Q: The target is a glycerophosphoryl diester phosphodiesterase from Bacillales: MTIIVAHRGCSGAAPENTMAAFELALQEPAITYIELDVHLTADGVPVVIHDHTLNRTTTGTGPVGAMTFEALQQLDAGSWYSPDFAGERVPSLEEVLQLCKGKKRLAVELKTMGEYGKGVEEKVISLIQQYGMQDEIVLSSFDHDSMKLAHEIDPSITTGLIVFGKPTLLVEQLAHTGATSVSLHHAFLTPELLEQMNEAGIDIGVWTVDEPEMLQRIVSRYPDLRITTNYPDRLLQVIGAEPAATR

The starting minibinder is: MSLSPEEKQEAAELLEQLLGEFAPFLSESQKAALQELIDRLRAGEEVSPAEQAHIRQLFEYRKAGMPPAEILDLLEFLAEVVRREREREERRRR

Modelled complex:
Amino acid sequence: MTIIVAHRGCSGAAPENTMAAFELALQEPAITYIELDVHLTADGVPVVIHDHTLNRTTTGTGPVGAMTFEALQQLDAGSWYSPDFAGERVPSLEEVLQLCKGKKRLAVELKTMGEYGKGVEEKVISLIQQYGMQDEIVLSSFDHDSMKLAHEIDPSITTGLIVFGKPTLLVEQLAHTGATSVSLHHAFLTPELLEQMNEAGIDIGVWTVDEPEMLQRIVSRYPDLRITTNYPDRLLQVIGAEPAATR
Amino acid sequence: MSLSPEEKQEAAELLEQLLGEFAPFLSESQKAALQELIDRLRAGEEVSPAEQAHIRQLFEYRKAGMPPAEILDLLEFLAEVVRREREREERRRR
Repeated sequence: MTIIVAHRGCSGAAPENTMAAFELALQEPAITYIELDVHLTADGVPVVIHDHTLNRTTTGTGPVGAMTFEALQQLDAGSWYSPDFAGERVPSLEEVLQLCKGKKRLAVELKTMGEYGKGVEEKVISLIQQYGMQDEIVLSSFDHDSMKLAHEIDPSITTGLIVFGKPTLLVEQLAHTGATSVSLHHAFLTPELLEQMNEAGIDIGVWTVDEPEMLQRIVSRYPDLRITTNYPDRLLQVIGAEPAATR
Repeated sequence: MSLSPEEKQEAAELLEQLLGEFAPFLSESQKAALQELIDRLRAGEEVSPAEQAHIRQLFEYRKAGMPPAEILDLLEFLAEVVRREREREERRRR
């Protein structure tokens, strides 16, 4: 059965990484994960936003890490998408945990990159532990050192490596970091890689697939794959349209 | 702020470069949306505030040397913004 991940929430129908996008995802039982992105504010609060700056998705400007959480709460994070969403805010991670606990699993991307985002692992893991959500959350990052650290802090929390490319020795890299999940750009997936990951007990998924034609090709070729999409509704339509001969 | 005529031509050039660089990772629909935006920019036509914000962020990402995955993500989102703005315009005409 295809595993549906709502990328930054139902971001095709609401502004990305907002409570509105997450609430839409909660209304659809077939969505397995809500995916979101986390940065730290100047005062050390984990907040949910994709870019390291405020400019694209809020009325604010400049680095997220230069703002306190209180200052971020003054910004509009919805009107860039549509006037219908004016008044949406940049959520704290804590607010999203409160919304989703016991209702839907989360895929939480730490936007760590070298020296950027240092300390976010401990802050996020402390919140997960506070809410008892260790079984409901997967942490992931493009910065694999960050995932190694996250695993060392609390090995009960599943960690995942995000990859743009097709590395050799991927099983060895996963073992080294303690990660049991990998998320790959869909262009690099092959049946052989999928088989290798399955044989190693590694959860593998692809990102980001939005086009109905591509969704159909991927679902037909890889019927049990984890797929990250901005359009869970399109993916549901593709799954429901699978030919009866193959179901 | 609206893009100046010079900024529109610079944006078209950047998008043409990125479209060429990332073509293997983009769908035909995504490439068509980006080309339509390039054509509008070359013609000096208006772009929506959402299109403008994504274009400006692409400039910042390119200037900052952001990783290819981040540039591709932003490019794919711009293609979706183009599609959404067209759909909104069609609904307004009804």

Where does it sit?

A: Mostly on target loops, spanning a charged region (Arg8, Asp51, Arg56, Lys111) and aromatic patches around Phe164 and Trp80. All structures and binding changes here are computed, not measured. Each round is compared with the template, the best design so far.

Q: Does H54M disrupt association with the target?

A: No, predicted association improves, making this the template. Binder His54 packs against target Arg56 and Trp80 and hydrogen-bonds to Arg56. Met54 keeps only the Arg56 packing, which binder Phe77 now joins. Binder Gln57, Tyr61 and Glu70 lose hydrogen bonds, so nonpolar packing may matter more here.

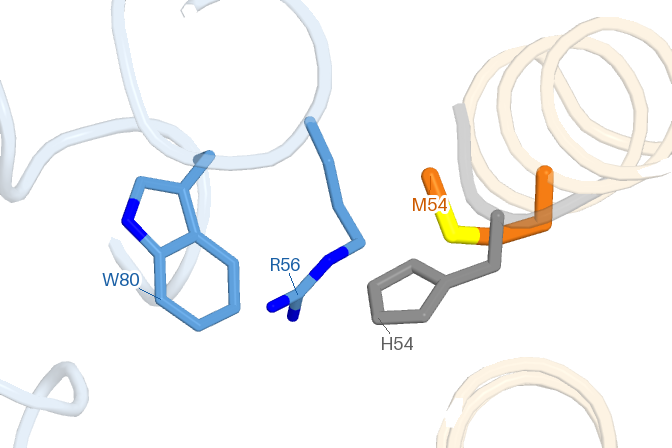
H54M beside target Arg56 and Trp80, with the old side chain gray, the new orange and target residues blue. These views use one predicted model apiece and draw its polar contacts as dashes; the text goes by what most predictions agree on, which may be fewer bonds.

Q: Does E13K/E21D reduce affinity?

A: No, predicted affinity is about the same, and the template stays. Neither first-helix position holds a lasting target contact before or after, which may explain why even charge reversal is tolerated.

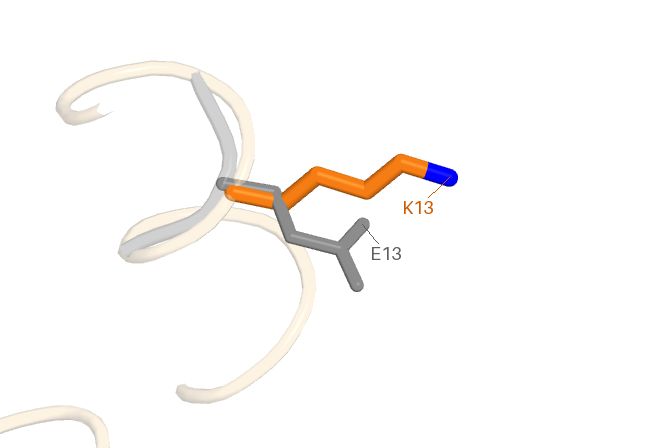
E13K, with no target residue close enough to draw.

Q: How does E13A/A50Q/R83K bind compared with the template?

A: More tightly, by prediction, and all three mutations carry forward. Binder position 13 stays off the interface, Gln50 newly grazes target Trp80, and Lys83 preserves Arg83's salt bridge to target Glu211. Binder Gln57 stops packing against target Arg56. These contacts don't clearly explain the gain.

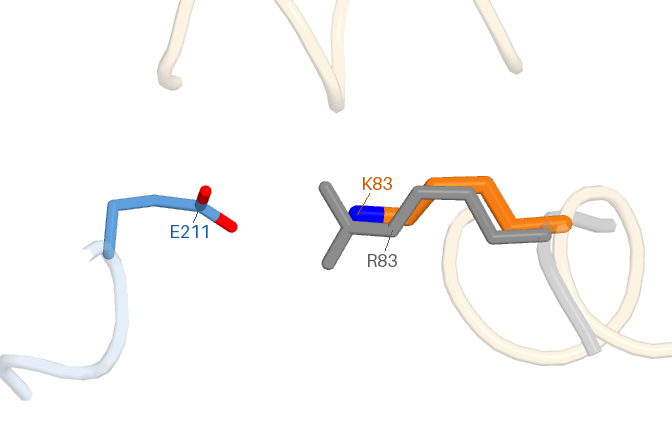
R83K beside target Glu211.

Q: Does Q50Y disrupt association?

A: Yes, predicted association drops sharply, so Gln50 stays. Both side chains only skim target Trp80 from the third helix, leaving the loss unexplained.

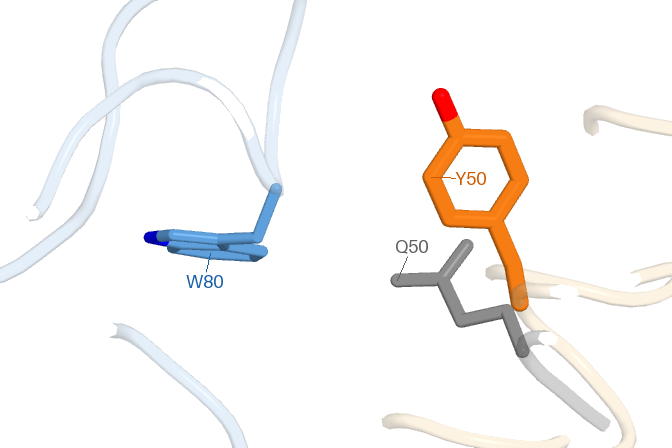
Q50Y beside target Trp80.

Q: Does F25I/A69D/L72H reduce affinity?

A: Yes, predicted affinity falls steeply, with no reliable placement of the binder. In the template, Phe25, Ala69 and Leu72 all lie against target Phe164; Phe25 also meets target His185, Ala187 and Phe188, and Ala69 meets target Phe142. Removing a ring and adding polar groups plausibly spoils this hydrophobic cluster.

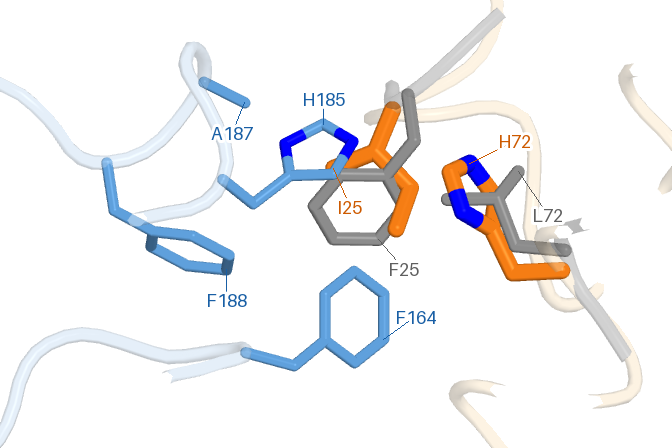
F25I/L72H with target Phe164, His185, Ala187 and Phe188.

Q: How does M54H/E70F/F77E bind?

A: Far more weakly in the prediction, and its position is uncertain. Template Met54 and Phe77 rest on target Arg56, Phe77 also on target Trp80, while binder Glu70 pairs with target Lys111. Packing and charge pairing may both suffer, but their effects can't be separated.

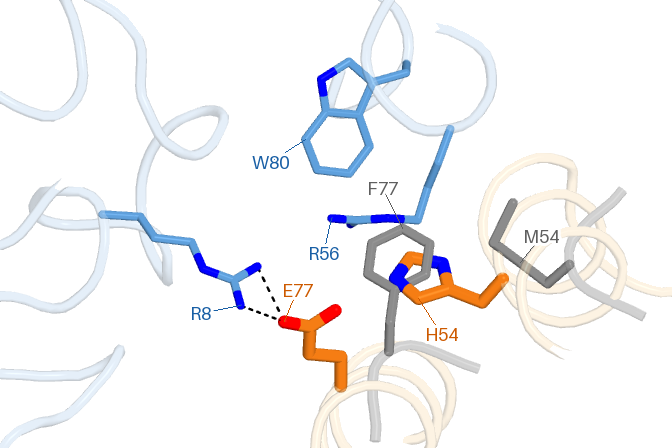
M54H/F77E with target Arg8, Arg56 and Trp80.

Q: Does G20A/L74N disrupt association?

A: No, it is predicted to promote association and becomes the template. Binder Leu74 only brushes target Arg56, and Asn74 has no persistent contact; nor does either residue at position 20. Binder Glu70 now lies near like-charged target Asp51. Contacts don't explain the improvement, though alanine generally suits helices better than glycine.

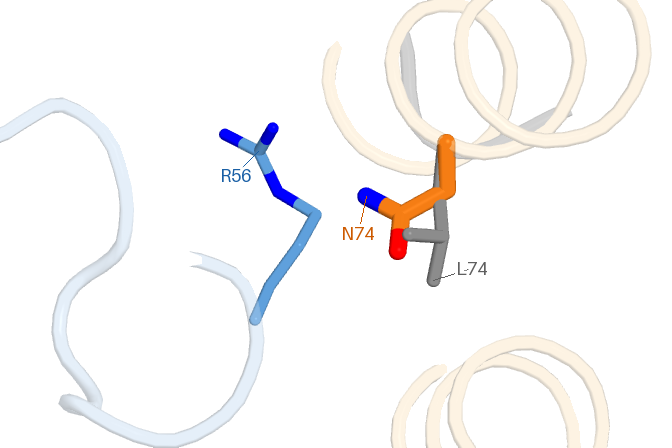
L74N beside target Arg56.

Q: Does S27D/Y61F/F77W reduce affinity?

A: Yes, computed affinity is much lower. Binder Asp27 keeps serine's contact with target Glu211 but puts two negative charges together. Binder Phe61 retains packing with target His52 and adds Asp51, while binder Trp77 keeps target Trp80 but loses Arg56. Repulsion, lost packing or both could be responsible.

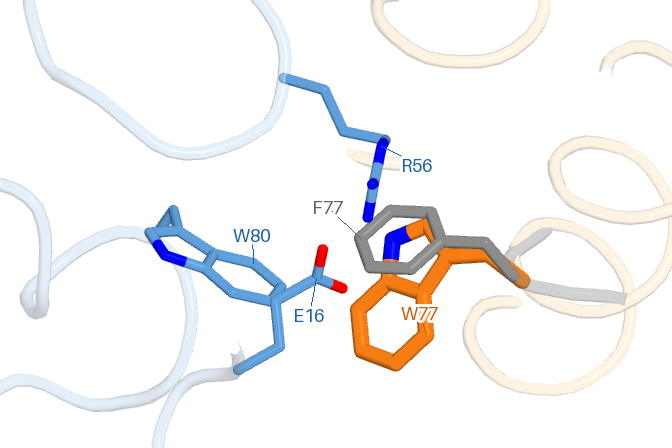
F77W with target Glu16, Arg56 and Trp80.

Q: How does A69S bind?

A: About as the template is predicted to, so Ala69 stays. Both residues fit against target Phe142 and Phe164, suggesting room for a small hydroxyl.

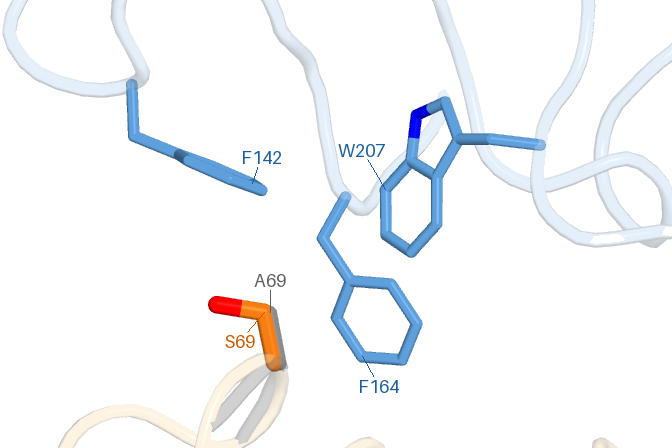
A69S with target Phe142, Phe164 and Trp207.

Q: Does F77E/R84D disrupt association?

A: Yes, modelled association is severely disrupted, and no dependable arrangement emerges. Template Phe77 covers target Arg56 and Trp80, and binder Arg84 lies against target Tyr81. Shorter or less greasy acidic side chains probably replace those surfaces poorly.

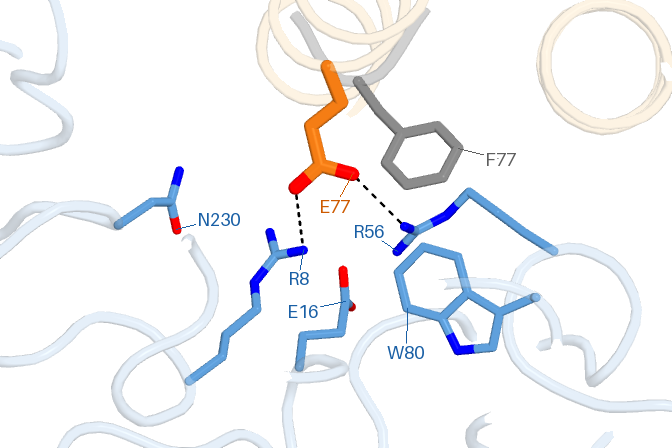
F77E with target Arg8, Glu16, Arg56 and Trp80.

Q: Does F77E alone reduce affinity?

A: Yes, a large reduction is predicted. Binder Glu77 trades the ring's packing on target Arg56 and Trp80 for salt bridges to target Arg8 and Arg56, close to the target's negative Glu16. Elsewhere, binder Met66 gains target Met113, and binder Glu70 leaves target Asp51. The new bridges apparently cannot offset lost packing and nearby repulsion.

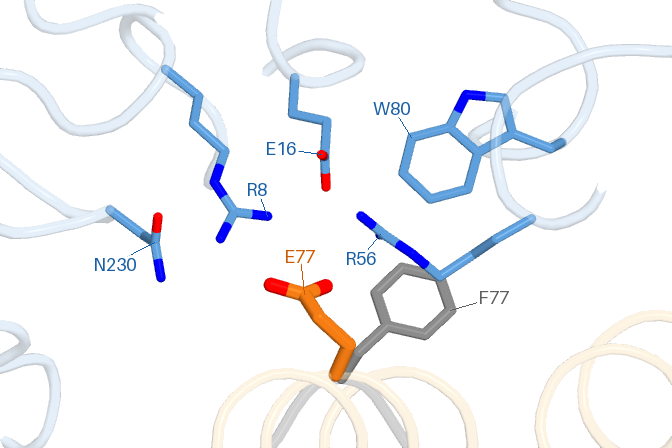
F77E among target Arg8, Glu16, Arg56, Trp80 and Asn230.

Q: How does P68N/E70R/F77W bind?

A: It is expected to bind far more weakly, with no trustworthy structure of the complex. It replaces binder Pro68 against target Phe164, and binder Phe77 against target Arg56 and Trp80. It also reverses the charge facing target Lys111, which could turn attraction into repulsion. No single mutation can be blamed.

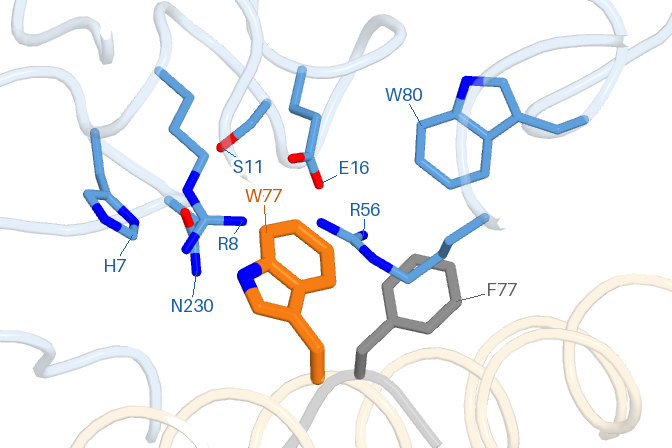
F77W with target residues including Arg8, Glu16, Arg56 and Trp80.

Q: Does D73L disrupt association?

A: Yes, predicted association is far weaker, and the binder's placement is unclear. Binder Asp73 forms a salt bridge with target Arg8 and touches target His50. Leucine cannot pair with arginine, so that charge seems valuable despite nearby target Asp51.

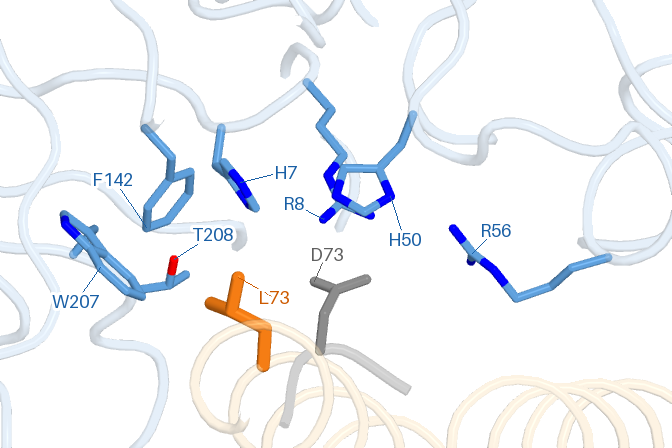
D73L with target residues including Arg8, His50 and Arg56.

Q: Does M54F/N74D reduce affinity?

A: Yes, predicted affinity drops greatly. Binder Phe54 scarcely reaches target Arg56, where methionine packs, and binder Asp74 bridges to target Arg8 but approaches the target's negative Asp51. The binder shifts: its Gln50 swaps a hydrogen bond to target Trp80's backbone for packing on Tyr81, and its Gln57 and Glu70 gain contacts while Phe25 and Ser27 lose some. The rearrangement may cost more than the bridge returns.

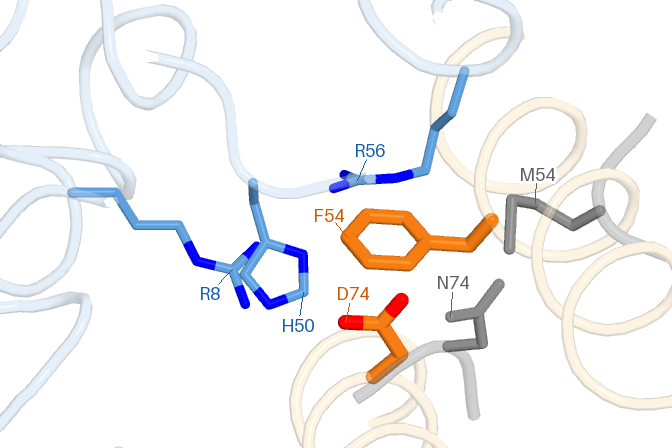
M54F/N74D with target Arg8, His50 and Arg56.

Q: How does E70M/E80G bind?

A: More weakly, according to the prediction. Binder Met70 escapes repulsion from target Asp51 but loses the salt bridge to target Lys111, merely grazing His52 on the target. Binder Gly80 loses glutamate's hydrogen bond to target Tyr231 and may loosen the helix. Either mutation could contribute.

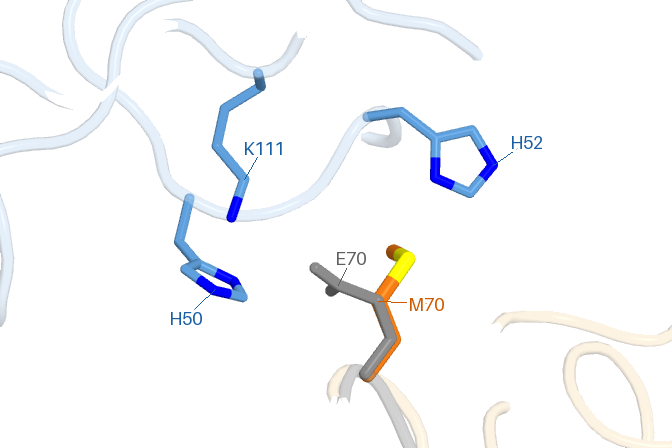
E70M with target His50, His52 and Lys111.

Q: Which design is best overall?

A: The one carrying E13A/G20A/A50Q/H54M/L74N/R83K, predicted to bind far better than the start: MSLSPEEKQEAAALLEQLLAEFAPFLSESQKAALQELIDRLRAGEEVSPQEQAMIRQLFEYRKAGMPPAEILDNLEFLAEVVKREREREERRRR

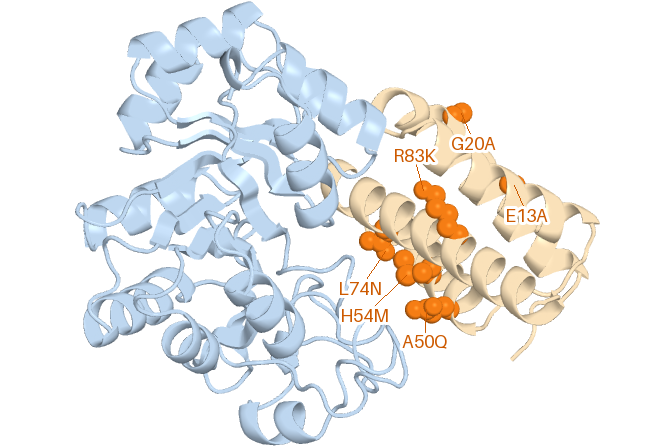
The final complex, with the target pale blue, the binder pale orange and side chains changed from the start as orange spheres.

Q: What does this target want from a binder?

A: The predictions favor two nonpolar patches with acidic anchors. Binder Phe25, Pro68, Leu72 and a small residue at 69, alanine or serine, gather around target Phe164. Binder Met54 and Phe77 cover target Arg56, with Phe77 also reaching target Trp80.

Binder Asp73 pairs with target Arg8. Less directly supported are binder Glu70, Glu80 and Lys83, which meet target Lys111, Tyr231 and Glu211 respectively. Single mutations make the clearest case for keeping binder Gln50, Met54, Asp73 and Phe77.

In the binder, the predictions disfavor tyrosine at 50, leucine at 73 and glutamate at 77. Combined mutations also caution against tryptophan at 77, charge in the hydrophobic cluster, and new acids beside target Asp51 or Glu211. An extra salt bridge appears to be a poor trade when it costs established packing.